Q: Which surface of the target, a bacterial ABM domain-containing protein, does this 93-residue minibinder cover?

Target sequence: MIWMEFIKVQTSRANVAAMLKAFVLECKQYKGLLDAKVFVHTIVEDCSLCLLWKTDKAEPLGSNLGLHLSNTLKKYGLVDHSVWVEKEEIGEKLS

Starting binder: SEEIEKVEKAAKRLLKAIDRYLDEGADKKEVIEAFKEFIQLLKKYAGNSPFLRQFRRMLKRLARRKDYEGLREVARFLRGFLEFRRVRERRRQ

Computed backbone of the complex, before any changes:
Amino acid sequence: MIWMEFIKVQTSRANVAAMLKAFVLECKQYKGLLDAKVFVHTIVEDCSLCLLWKTDKAEPLGSNLGLHLSNTLKKYGLVDHSVWVEKEEIGEKLS
Amino acid sequence: SEEIEKVEKAAKRLLKAIDRYLDEGADKKEVIEAFKEFIQLLKKYAGNSPFLRQFRRMLKRLARRKDYEGLREVARFLRGFLEFRRVRERRRQ
Repeated sequence: MIWMEFIKVQTSRANVAAMLKAFVLECKQYKGLLDAKVFVHTIVEDCSLCLLWKTDKAEPLGSNLGLHLSNTLKKYGLVDHSVWVEKEEIGEKLS
Repeated sequence: SEEIEKVEKAAKRLLKAIDRYLDEGADKKEVIEAFKEFIQLLKKYAGNSPFLRQFRRMLKRLARRKDYEGLREVARFLRGFLEFRRVRERRRQ
């Protein structure tokens, strides 16, 4: 199953994006973690970490790693942590 | 491992020194000495980890710029993550 989690932090602290970007280099250490990417908002001072997973099931509240990062990032600003599953190609199968 | 615990302890000492300097007016010499110990242990523990090498570079840049607020921020993040790694490693045994 392909699923992902977004961890957005609203912060003016300059080091947060750099720390998350450095974290992207860690992704090989976690079974099932396919990729990690950092995004910055185009207008406001928001930063997001996307973790892309392939595991047997999605974690509805986030991975243990994602929950740790979310909890850590709360010290720097407002955190939003969401989980998403890949949409199956239902239309292709039915067509 | 024993090395990750040494790095975590050194991070705690560094953070205490930074807090004492920034919040209590202590001598920044305490920060400099604690940082030297921490960065050497981190280098030894980092090995070939690109993640830990990048954190070490970031910490060294912040220290060179005398950005002690930034140094505190990055050291806190890294200490928390090293603890997470250690706890996760113990569960897998």

A: Mainly two helical stretches, around the target's Met19 and Leu69, where hydrophobic side chains are bordered by charged ones such as Arg13 and Glu26. The binder meets them with its third and fourth helices. All structures and binding effects here are model predictions, and experiments might disagree.

Q: With the starting design as the reference, what does F84I/R88E do?

A: In the binder's fourth helix, Phe84 rests against the target's Tyr30, Asn64, Leu65 and His68, while Arg88 touches Tyr30 and hydrogen-bonds to Gln29's backbone. Predicted affinity is far lower, with no reliable pose. Losing the ring, reversing the charge or both could be responsible.

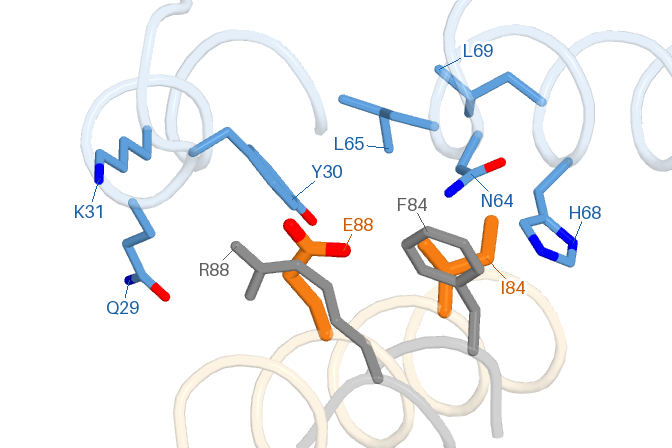
F84I/R88E near the target's Gln29, Tyr30 and His68, with old side chains gray, new ones orange and target residues blue. These views use one predicted model apiece and draw its polar contacts as dashes; some don't hold up in repeat predictions, and the text doesn't count them.

Q: And F84D alone?

A: This replaces the same ring with a small acid. Predicted affinity is much lower, and no convincing complex forms. Aspartate probably covers too little of the patch and is costly to bury.

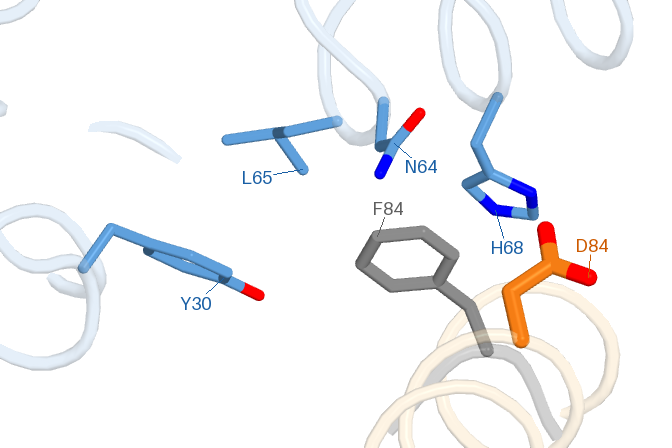
F84D, laid onto the reference pose, beside the target's Tyr30, Leu65 and His68.

Q: What about M58V/F84S?

A: Besides Phe84, this changes the binder's third-helix Met58, which touches the target's Ala18 and Met19. The pair has far lower predicted affinity and no dependable pose. Both replacements are shorter, so they may leave gaps.

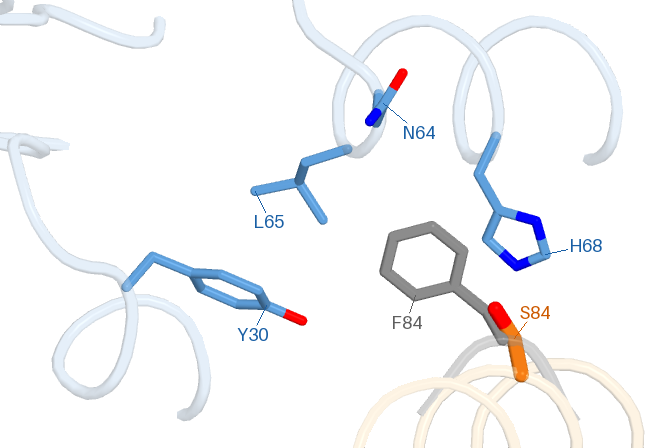
F84S with the target's Tyr30, Leu65 and His68.

Q: How does F51Y/F84L fare?

A: The binder's Phe51, in the third helix, lies against the target's Ala22, Phe23, Leu25 and Glu26; Phe84 spans its patch around Tyr30. Predicted affinity is much lower, and placement is uncertain. Leucine may poorly imitate a flat ring, though the added hydroxyl could also contribute.

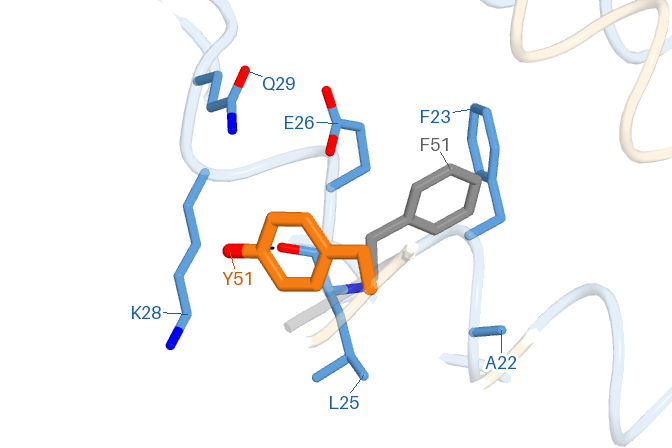
F51Y near the target's Ala22, Phe23 and Glu26.

Q: Next is F77M/F81I/R85K, along the fourth helix.

A: The binder's Phe77 contacts the target's Met19, Leu69 and Thr72, Phe81 meets Phe23 and Glu26, and Arg85 forms a salt bridge with Glu26. The result is far lower predicted affinity, without a credible pose. Lysine keeps the charge, so the lost rings are plausible but unproven causes.

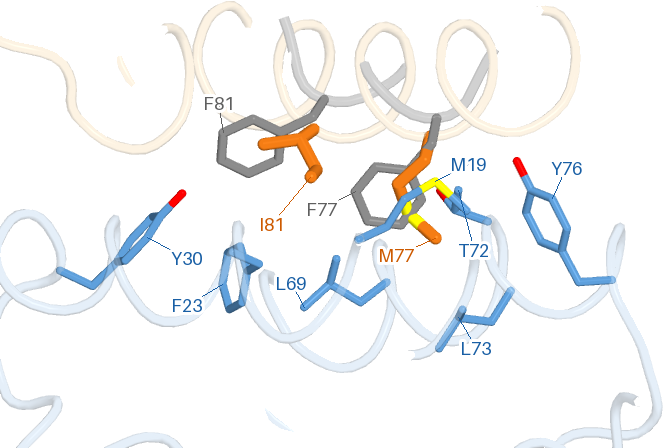
F77M/F81I among the target's Met19, Phe23 and Leu69.

Q: What happens with V74T/F84Y?

A: The binder's Val74 touches the target's Asn15 and Met19, and Phe84 again covers the Tyr30 patch. Predicted affinity is lower. Tyr84 keeps the ring's contacts and hydrogen-bonds to Leu65's backbone, but Thr74 retains only Met19, and the binder's Glu73 loses its hydrogen bond to Asn15. Keeping a large ring may explain why a pose survives.

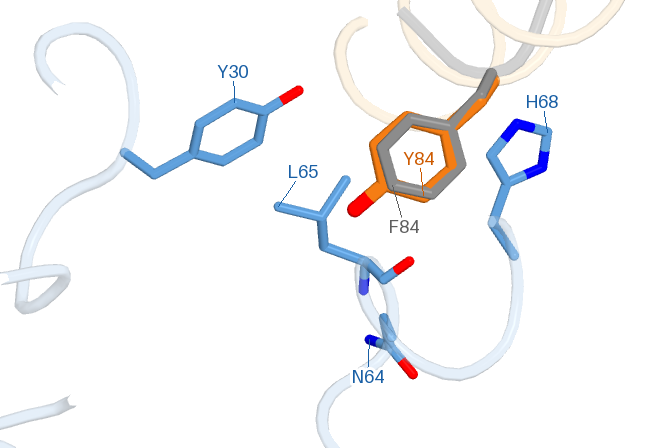
F84Y beside the target's Tyr30, Leu65 and His68.

Q: And P50I/Q54M/F84H?

A: The binder's Pro50 and Gln54 both lean on the target's Leu25, Gln54 also on Ala22, and Phe84 lies against Leu65 and its neighbors. Predicted affinity is far lower, leaving no trustworthy pose. Histidine may be too small and polar here, but the mutations cannot be separated.

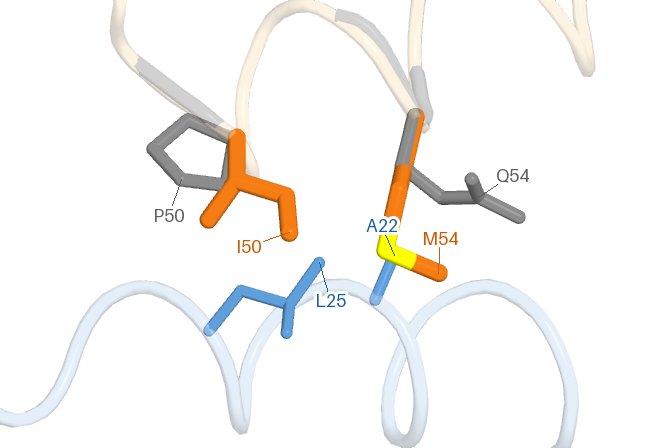
P50I/Q54M, laid onto the reference pose, near the target's Ala22 and Leu25.

Q: What does L62N/G70Q do?

A: The binder's Leu62 and Gly70 only graze the target's Asn15. Here predicted affinity is much lower, with no settled pose. Such faint contacts explain little; the binder's own helix packing might be disturbed.

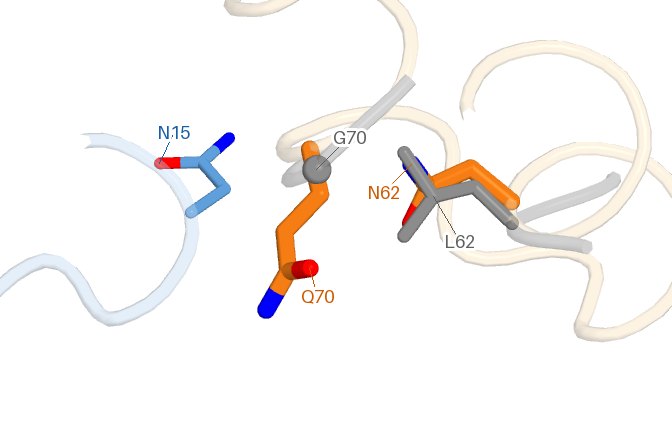
L62N/G70Q beside the target's Asn15.

Q: How about L52Y/R72H?

A: Neither Leu52, in the binder's third helix, nor Arg72, in its fourth, touches the target consistently. Predicted affinity is higher, making this the reference. The new residues also lack steady contacts, so the effect is probably indirect. The binder's Phe77 gains the target's Phe23, while Phe51 loses Leu25, Phe81 loses Glu26, and Arg76 approaches the like-charged Lys75.

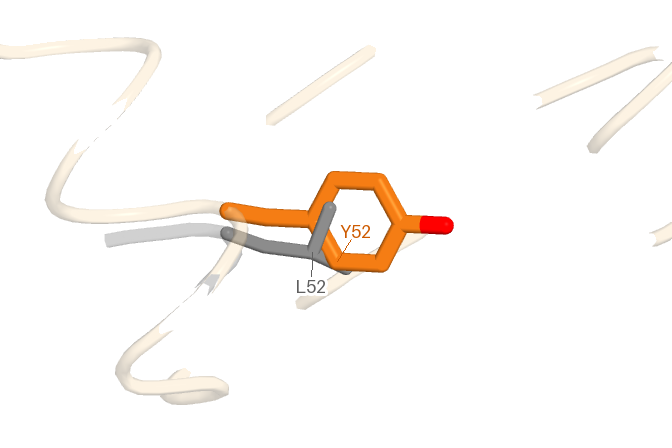
L52Y, with no target residue close enough to be drawn.

Q: And G80M?

A: The binder's Gly80, in the fourth helix, just brushes the target's His68. Methionine gives higher predicted affinity and joins the reference. It reaches the target's Thr72 and Lys75, probably filling empty space, and it also favors a helix more than glycine does. The binder's Arg76 no longer crowds Lys75, Phe81 regains Glu26, and Arg88 takes over Arg85's salt bridge while hydrogen-bonding to Tyr30.

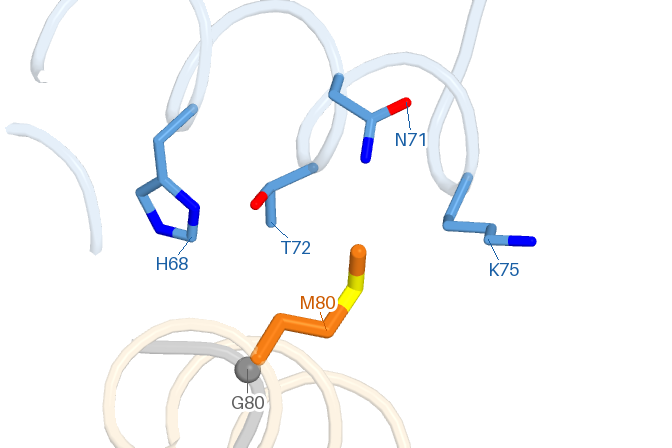
G80M with the target's His68, Thr72 and Lys75.

Q: What does F51Y do by itself?

A: The binder's Phe51 now touches the target's Ala22, Phe23 and Glu26. Predicted affinity is far lower. Tyrosine keeps those contacts, but the Glu26 salt bridge returns from the binder's Arg88 to Arg85, and Arg88's hydrogen bond to Tyr30 disappears. In this pose the hydroxyl may lack a partner, though the contacts hardly explain so large a loss.

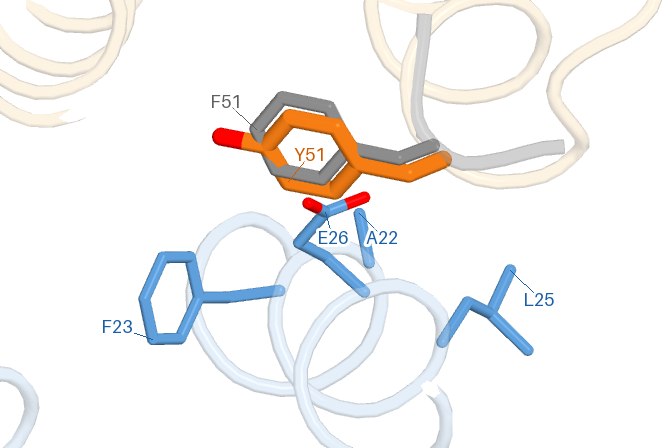
F51Y against the target's Ala22, Phe23 and Glu26.

Q: And F51Y/E73L/R92A?

A: The binder's Phe51 starts from those same contacts. Glu73 forms a salt bridge with the target's Arg13 and hydrogen bonds with Asn15 and Tyr76's backbone, while Arg92 has no lasting contact. Predicted affinity is higher, and all three mutations enter the reference.

The pose shifts. Leu73 nestles against the target's Asn15, Val16 and Tyr76, and Tyr51 now hydrogen-bonds to Glu26. The binder's Glu69 pairs with Arg13 and its Asp19 with Lys75, while Pro50 leaves Leu25 and Met58 moves from Ala18 to Asn15. Leucine may favor a seating that satisfies the tyrosine's hydroxyl, but no mutation can take sole credit.

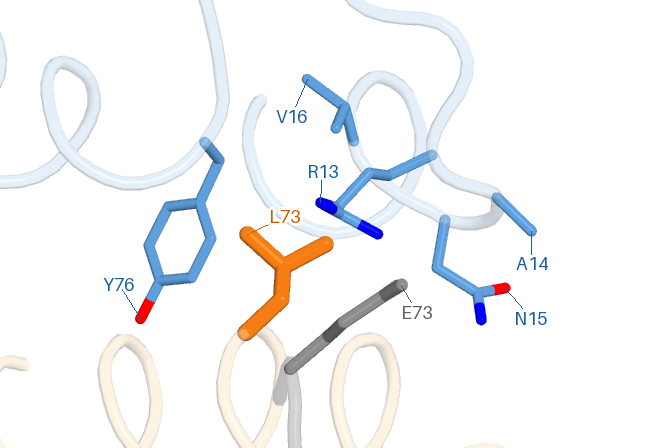
E73L among the target's Arg13, Asn15, Val16 and Tyr76.

Q: What follows from H72L/M80S?

A: In the current pose, the binder's His72 touches the target's Lys75 and hydrogen-bonds to Tyr76, while Met80 lies against Phe23 and His68. Predicted affinity is much lower. The binder shifts, Leu72 finds no steady partner, and the Asp19 salt bridge and Tyr51 hydrogen bond vanish. Ser80 hydrogen-bonds to the target's His68 and Thr72, apparently too little compensation.

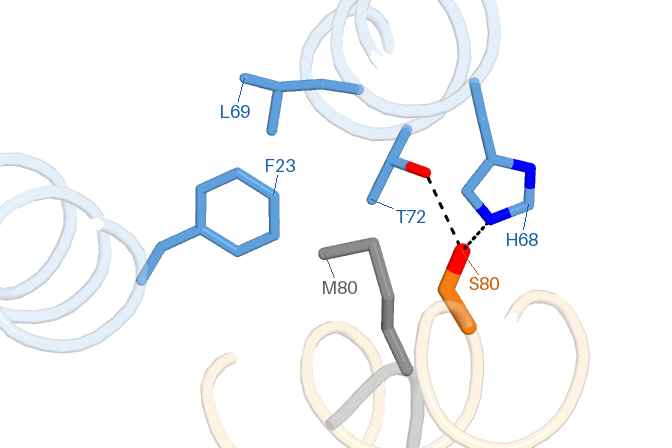
M80S near the target's Phe23, His68 and Thr72.

Q: How does F55T/E69D/R88Q fare?

A: The binder's Phe55 covers the target's Met19 and Ala22, Glu69 pairs with Arg13, and Arg88 hydrogen-bonds to Glu26's backbone. This combination has far lower predicted affinity and cannot be placed reliably. Threonine may leave Met19 poorly covered, although all three side chains get shorter.

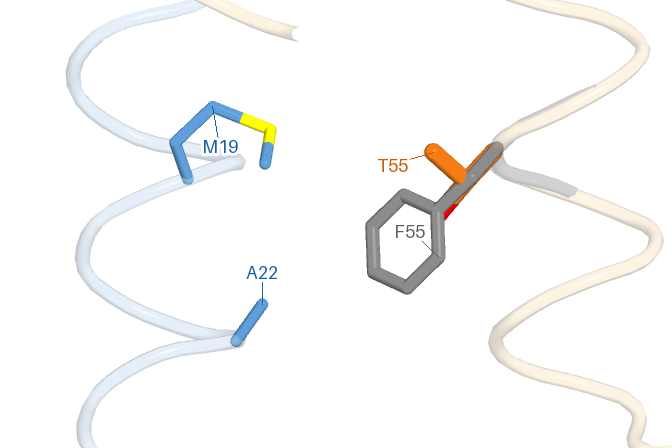
F55T, laid onto the reference pose, beside the target's Met19 and Ala22.

Q: And E69D/R76D/F81W?

A: Besides Glu69 at the target's Arg13, this alters the binder's Arg76, against Thr72 and Tyr76, and Phe81, against Met19, Ala22, Phe23 and Glu26. Predicted affinity is much lower. Asp69 keeps its salt bridge and Asp76 gains one with Lys75, but the pose shifts and Trp81 only skims Phe23 and Glu26. The binder's Asp19 salt bridge and Tyr51 hydrogen bond also go. Tryptophan may be too bulky.

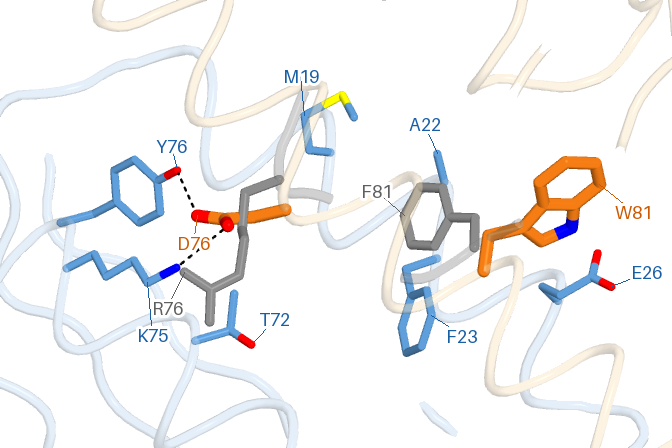
R76D/F81W with the target's Phe23, Glu26, Lys75 and Tyr76.

Q: What about just E69D/F81W?

A: This changes the binder's Glu69 at Arg13 and Phe81 around Met19 and Phe23, leaving Arg76 intact. Predicted affinity is far lower, with no reliable pose. The loss therefore does not require R76D; the larger ring, the shorter acid or both seem sufficient.

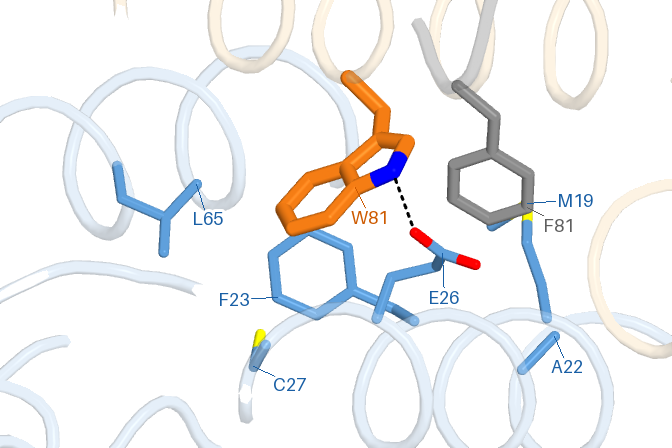
F81W near the target's Met19, Phe23 and Glu26.

Q: Which design is best overall?

A: The one carrying F51Y/L52Y/R72H/E73L/G80M/R92A, with a confidently modelled interface and far higher predicted affinity than the start.

Final binder: SEEIEKVEKAAKRLLKAIDRYLDEGADKKEVIEAFKEFIQLLKKYAGNSPYYRQFRRMLKRLARRKDYEGLHLVARFLRMFLEFRRVRERRAQ

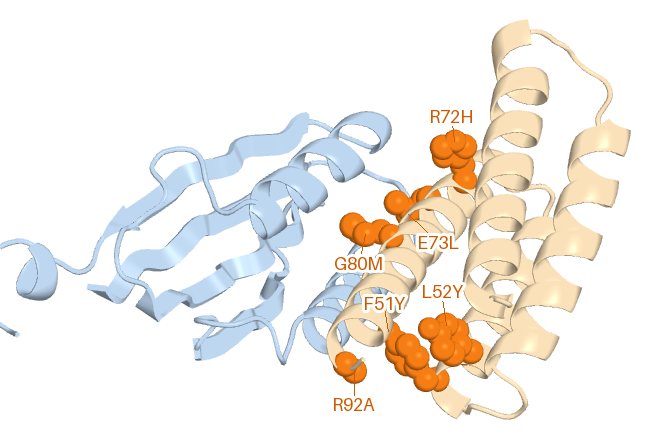
The whole final complex, with the target pale blue, the binder pale orange and side chains that differ from the start as orange spheres.

Q: What does this target want from a binder?

A: The predictions favor a hydrophobic center, with the binder's Phe55, Phe77, Phe81 and Phe84 covering the target's Met19, Phe23, Leu65 and Leu69. Met80 adds cover at Phe23 and His68, and Leu73 at Val16 and Tyr76. Around the rim they favor matched polar partners: the binder's Glu69 for Arg13, Asp19 for Lys75, His72 for Tyr76 and Arg85 for Glu26. Tyr51 also meets Glu26, but is favored only alongside E73L/R92A.

They disfavor replacing or resizing the central rings, or trading hydrophobic coverage for a few polar contacts. Most of that evidence comes from combined mutations; the direct single-mutation support is for phenylalanine over aspartate at binder position 84 and methionine over glycine at 80.